Client: An exposed strand edge offers backbone amides and carbonyls that water already satisfies. A binder must replace those hydrogen bonds while fitting the side chains alongside. That is the problem posed by this bacterial fluoroacetyl-CoA-specific thioesterase-like domain-containing protein.

The target is: MKTESLMPGLTRTQTYETGERMRATQLQSDVFSTPAMIGLMEGTCVRLTEPFLDENEQTVGIHVDVYHTAATKIGQSVTITAELLEVKGNKIRYAVTAKNDSGTQIGHGTHWRAVINTKKFSKE

The starting minibinder is: SDYDYEVRVTLYSLELEDDDEYEVTVYAYDSNGNEVDRRRSRLRKGRERTFRFRSDGPVELIMRFRR

Consultant: The binder's first strand pairs with that edge, from target Ile62 to His68, while binder Leu11 and Phe65 cover a neighbouring helix. All structures and outcomes here come from comparing computed models, not from measurement. Each variant builds on the best design so far, the template.

Client: Is E15S a poorer binder than the template?

Consultant: Yes, it is predicted to be poorer. Binder Glu15, in a loop, touches target Ser33 and Thr34 and hydrogen-bonds to the latter's backbone. Serine is probably too short for that bond, though the variant has no reliable pose to inspect.

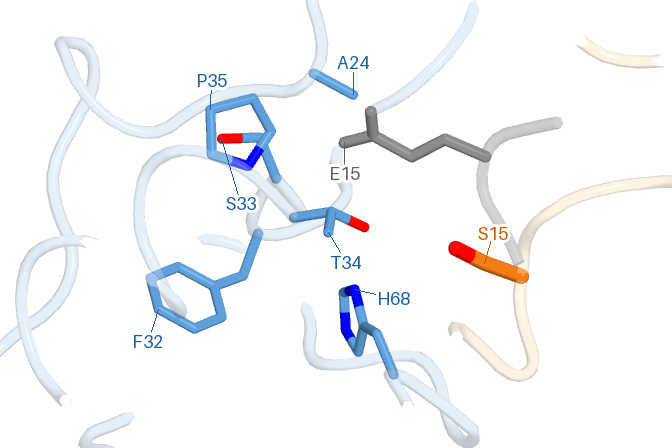
E15S overlaid on the template's pose near target Ser33 and Thr34, with the old side chain gray, the new orange and target residues blue. The close-ups each come from a single predicted structure, whose polar contacts are dashed; the text follows the consensus of the predictions, so the two can differ.

Client: Would E6Y/Y22R bind less well?

Consultant: Yes, less well in the prediction. On the binder's strands, Glu6 only grazes target Ile62, while Tyr22 rests against target Pro35. Losing that ring contact may matter, but the new pose is uncertain and either replacement could be responsible.

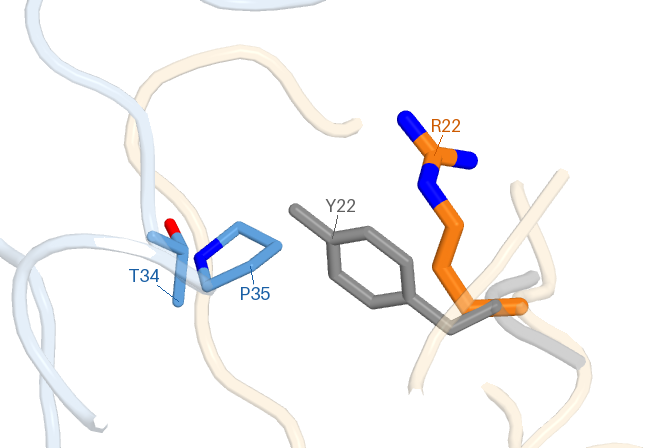
Y22R overlaid on the template's pose beside target Thr34 and Pro35.

Client: Is L14F predicted to strengthen or weaken binding?

Consultant: It is predicted to strengthen it greatly, and becomes the template. Binder Leu14, just past the first strand, contacts target His68, Thr69 and Ala70. Phenylalanine keeps these and the backbone bond to His68, and also reaches target Val31 and Ala71. Its broad, flat ring probably fills this patch better.

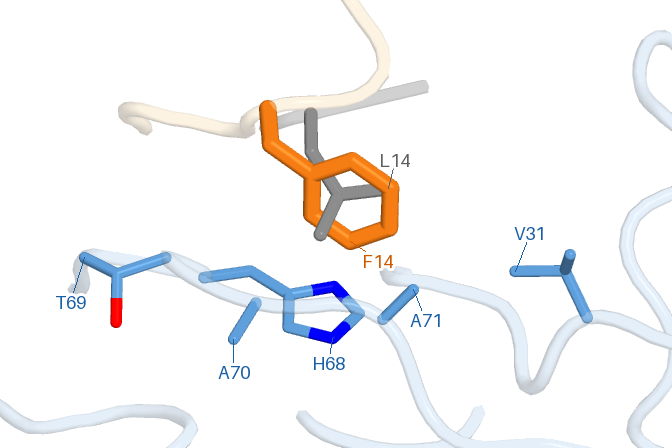
L14F among target Val31, His68, Thr69, Ala70 and Ala71.

Client: Is T10Y/F65W a poorer binder?

Consultant: Yes, far poorer as modelled, with no dependable pose. Binder Thr10 pairs with the backbone of target Val64 and Val66, and binder Phe65, on the fifth strand, meets target Pro35 and Ile38. Extra bulk at either position could crowd the fit.

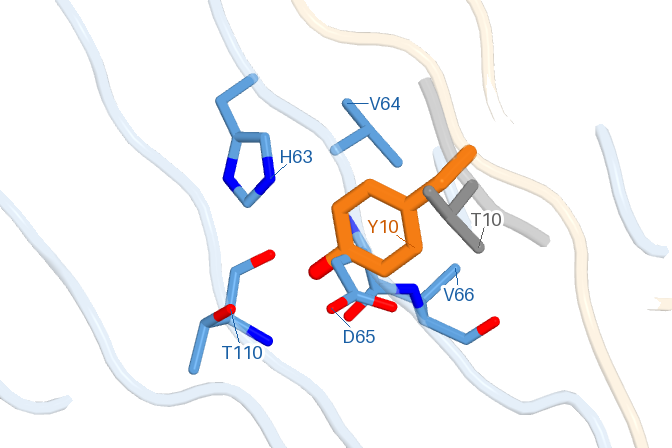
T10Y overlaid on the template's pose along target Val64, Asp65 and Val66.

Client: Would V59I/E60S/F65Y bind less well?

Consultant: Yes, predicted binding is much weaker. Binder Val59 and Glu60 only skim the target around its Val60. Tyrosine at binder position 65 would bring a hydroxyl toward nonpolar target Pro35 and Ile38, a plausible cost, but the replacement is not isolated and the pose is unresolved.

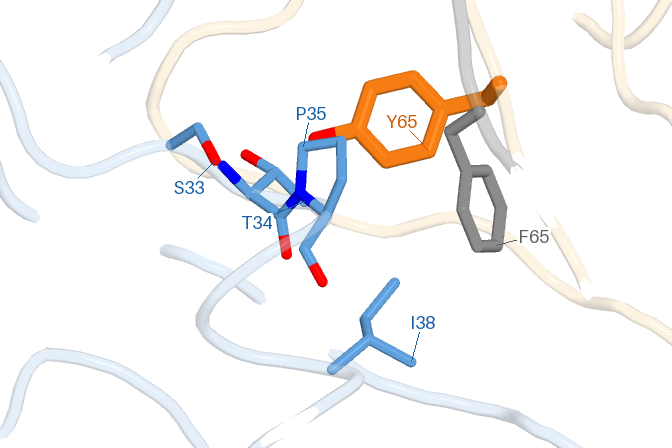
F65Y overlaid on the template's pose near target Pro35 and Ile38.

Client: Should S31M/E60S strengthen or weaken binding?

Consultant: It is predicted to strengthen it, and both replacements carry forward. In a binder loop, Met31 settles against target Thr118, which serine only brushed. On the binder's fifth strand, Ser60 hydrogen-bonds to target Gln58, which glutamate scarcely met. Either contact could supply the gain.

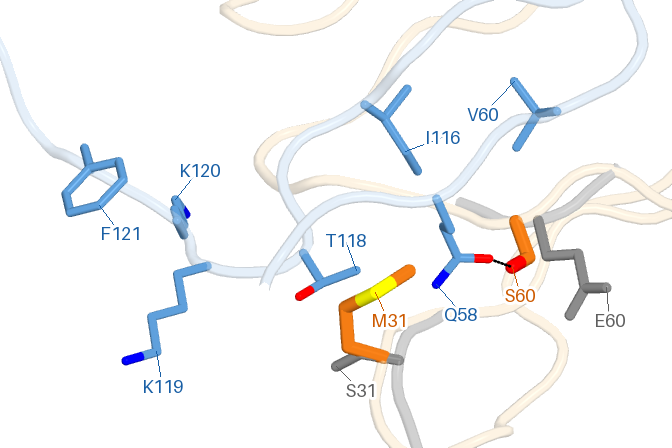
S31M/E60S with target Gln58, Val60 and Thr118.

Client: Is D56N a poorer binder?

Consultant: No, it is predicted to be equivalent, so the template stays. Binder Asp56, in a loop, grazes target Lys120, and asparagine finds no lasting contact. That charge apparently contributes little.

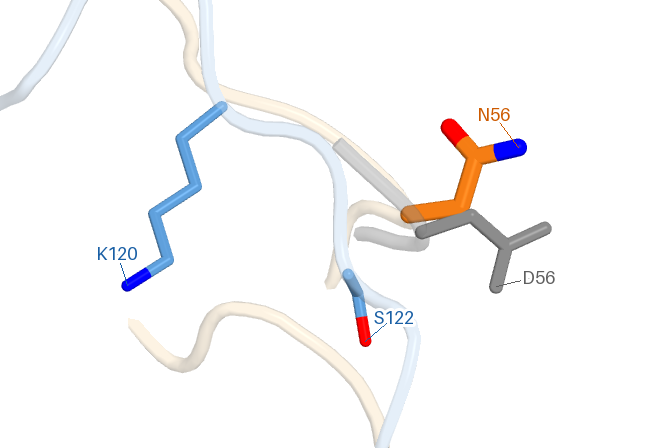
D56N near target Lys120 and Ser122.

Client: Would F14I/D56K/M63E bind less well?

Consultant: Yes, far less well by prediction, and it cannot be placed reliably. The binder loses its Phe14 ring, gains a positive charge near target Lys120, and trades Met63, which lies against target Val64, for a carboxylate that is costly to bury. Any of these might hurt.

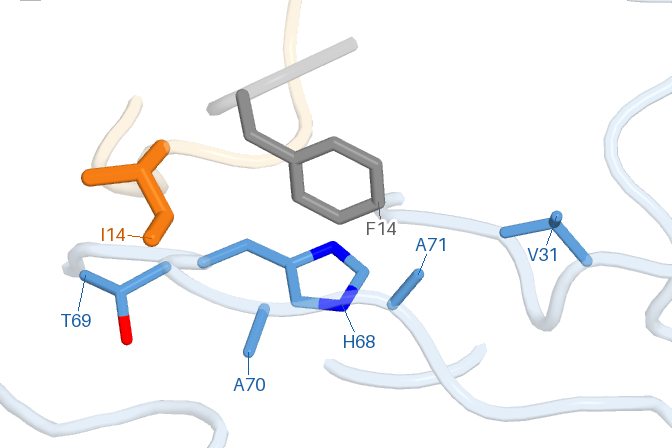
F14I overlaid on the template's pose near target Val31, His68 and Ala70.

Client: Is R8N/V9F expected to strengthen or weaken binding?

Consultant: It is expected to weaken it sharply. Binder Arg8 makes backbone bonds to target Ile62 and Val64 and lies along His63; binder Val9 hardly reaches the target. No trustworthy pose emerges. Asparagine suits strands poorly, and the added ring might also disturb the pairing.

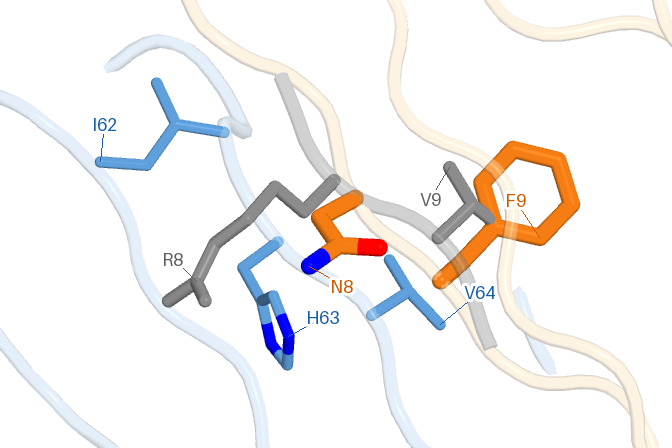
R8N/V9F beside target Ile62, His63 and Val64.

Client: Is F14W a poorer binder?

Consultant: Yes, it is predicted to be far poorer. Yet tryptophan keeps phenylalanine's partners, reaches target Leu27 and hydrogen-bonds to the backbone of target Ala70. The contacts do not explain the loss; perhaps the larger ring fits only with strain.

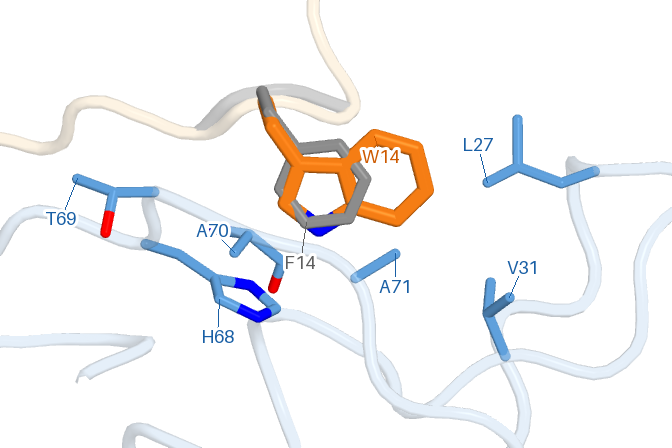
F14W among target Leu27, Val31, His68 and Ala70.

Client: Would E17R/S60R/R67T bind less well?

Consultant: No, it is predicted to bind better, and becomes the template. At the binder's end, Thr67 nestles against target Thr34, whereas arginine only brushed target Gln26. Binder Arg60 keeps the hydrogen bond to target Gln58, and loop position 17 has no steady contact before or after. Binder Phe65 also gains target Val64, while binder Tyr22 leaves target Pro35. No single replacement can take the credit.

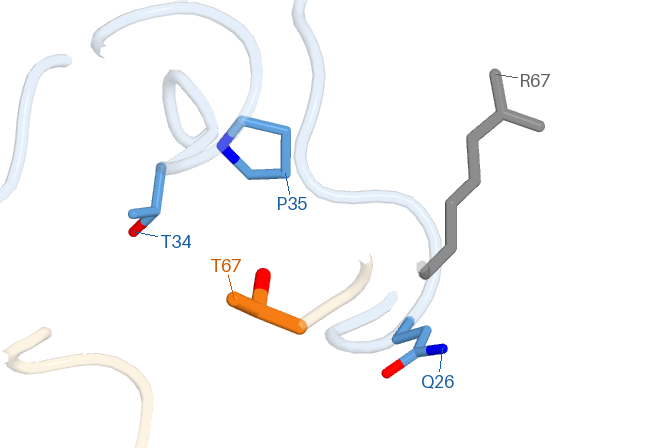
R67T near target Gln26, Thr34 and Pro35, with the earlier binder overlaid on the new pose.

Client: Should F14I alone strengthen or weaken binding?

Consultant: It is predicted to weaken it greatly. Isoleucine retains the backbone bond and the target stretch from His68 to Ala71, but misses target Val31. Binder Glu15 also loses target Leu27. A branched aliphatic chain seems a poor substitute for the ring's shape.

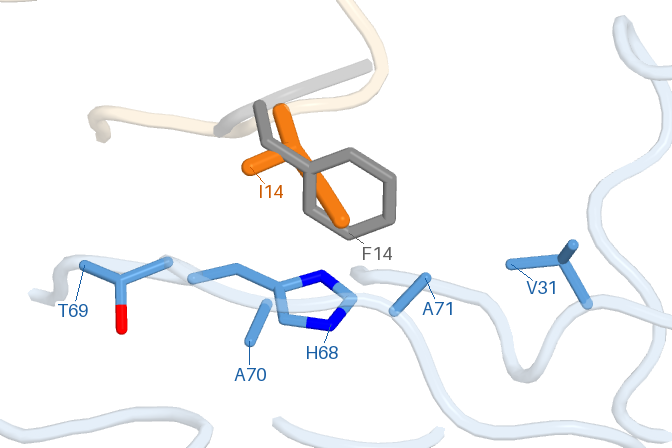
F14I with target Val31 and His68 through Ala71.

Client: Is E6D/R8E/F65W a poorer binder?

Consultant: Yes, far poorer as computed, with no settled pose. Binder Glu6 has little contact to lose, but Arg8 lies against target His63, and binder Phe65 against target Pro35, Ile38 and Val64. Charge reversal or the larger ring could be responsible; again, F65W is not isolated.

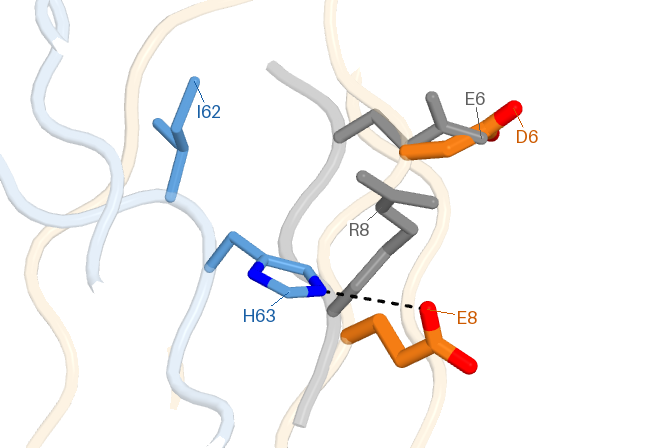
E6D/R8E beside target Ile62 and His63.

Client: Would F14M/M31A bind less well?

Consultant: Yes, modelled binding is much weaker. Binder Met14 keeps the backbone bond but loses target Val31 and Ala71. Binder Ala31 touches target Phe121 instead of Thr118. The missing ring is a likely cause, though both replacements may contribute.

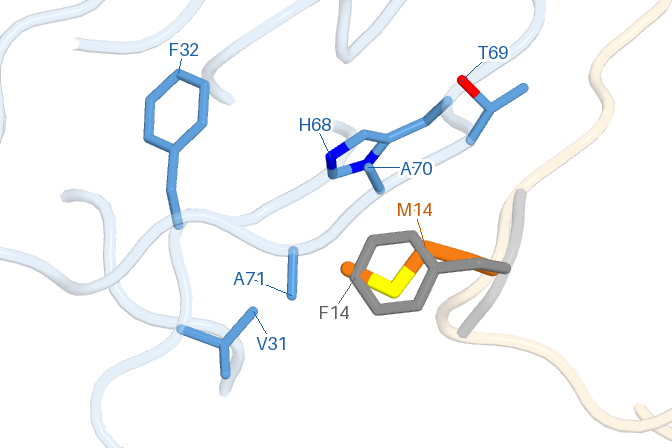
F14M with target Val31, Phe32 and His68 through Ala71.

Client: Is V9K/Y12M/F65M predicted to strengthen or weaken binding?

Consultant: It is predicted to weaken it severely, leaving the pose uncertain. Binder Tyr12 lies against target Tyr67 within the paired strands, and binder Phe65 bridges the target's helix and strand. Flexible methionines may cover these surfaces poorly, and lysine at position 9 might unsettle the binder's own sheet.

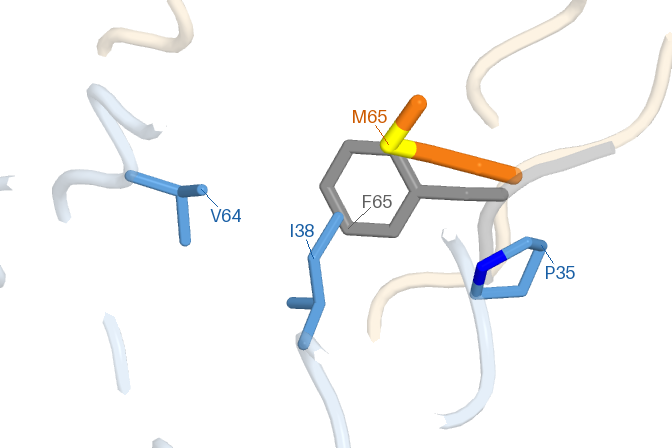
F65M overlaid on the template's pose near target Pro35, Ile38 and Val64.

Client: Is F14L/R60D a poorer binder?

Consultant: Yes, far poorer in the prediction. Returning to leucine gives up target Val31 and Ala71, and binder Asp60 loses the hydrogen bond to target Gln58. This agrees with the earlier L14F gain, though aspartate's share is unknown.

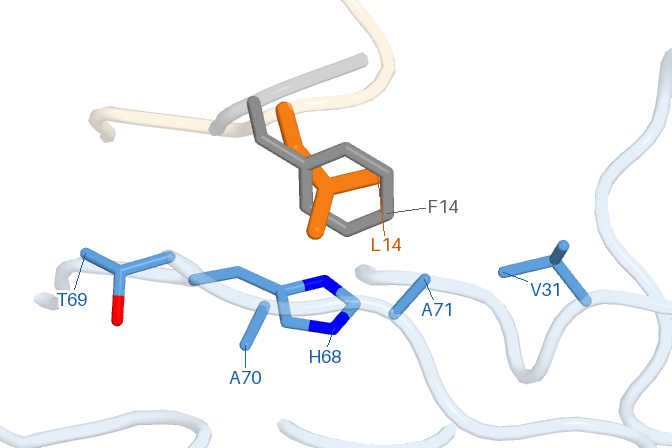
F14L with target Val31 and His68 through Ala71.

Client: Would L61Y bind less well?

Consultant: Yes, it is expected to bind far less well. Binder Leu61, on the fifth strand, sits against target Val60, whereas tyrosine merely skims target Gly61. Binder Met63 and Phe65 also lose target Gly61 and Val64 respectively, suggesting that the bulkier ring displaces this strand.

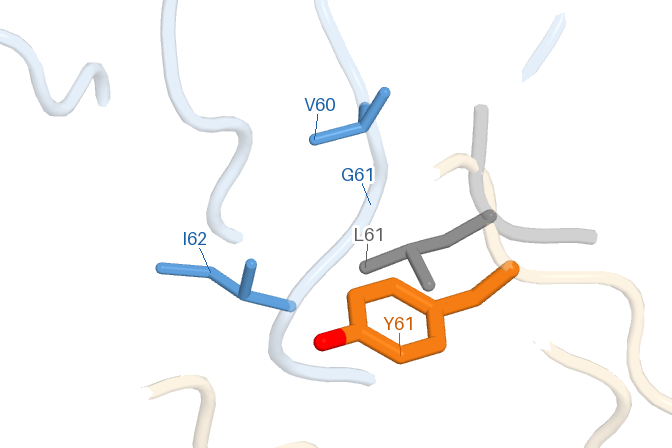
L61Y beside target Val60, Gly61 and Ile62.

Client: Which design comes out best overall?

Consultant: The one carrying L14F/E17R/S31M/E60R/R67T. It has a confidently modelled interface and is predicted to bind far better than the start.

Its sequence is: SDYDYEVRVTLYSFELRDDDEYEVTVYAYDMNGNEVDRRRSRLRKGRERTFRFRSDGPVRLIMRFRT

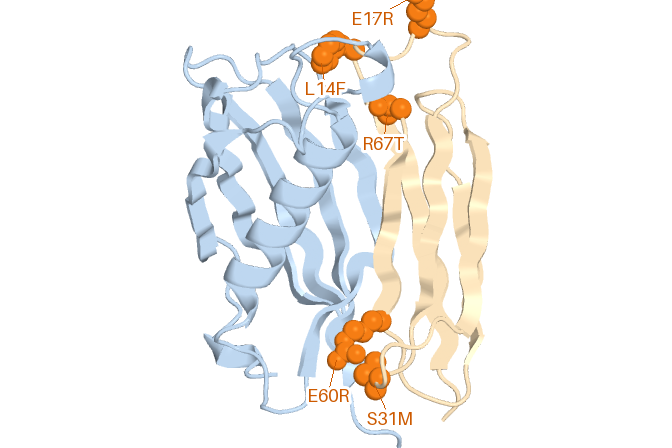
The final complex, with the target pale blue, the binder pale orange and side chains that differ from the start as orange spheres.

Client: What does this target want from a binder?

Consultant: The predictions favor a paired strand flanked by closely fitted nonpolar side chains. Binder Arg8, Thr10, Tyr12 and Phe14 supply backbone bonds along target Ile62 to His68. The clearest side-chain preference is phenylalanine at binder position 14, where leucine, isoleucine and tryptophan all fare much worse. Binder Leu11, Leu61, Met63 and Phe65 provide nonpolar cover, with leucine clearly preferred to tyrosine at 61; support for keeping Met63 and Phe65 comes only from combined replacements.

Around that core, they favor binder Glu15 reaching the backbone of target Thr34 and, less certainly, methionine at binder position 31, threonine at 67 and a hydrogen-bond partner for target Gln58 at 60. They discourage shortening Glu15, adding bulk where the fit is already close and, tentatively, putting charge on the nonpolar face.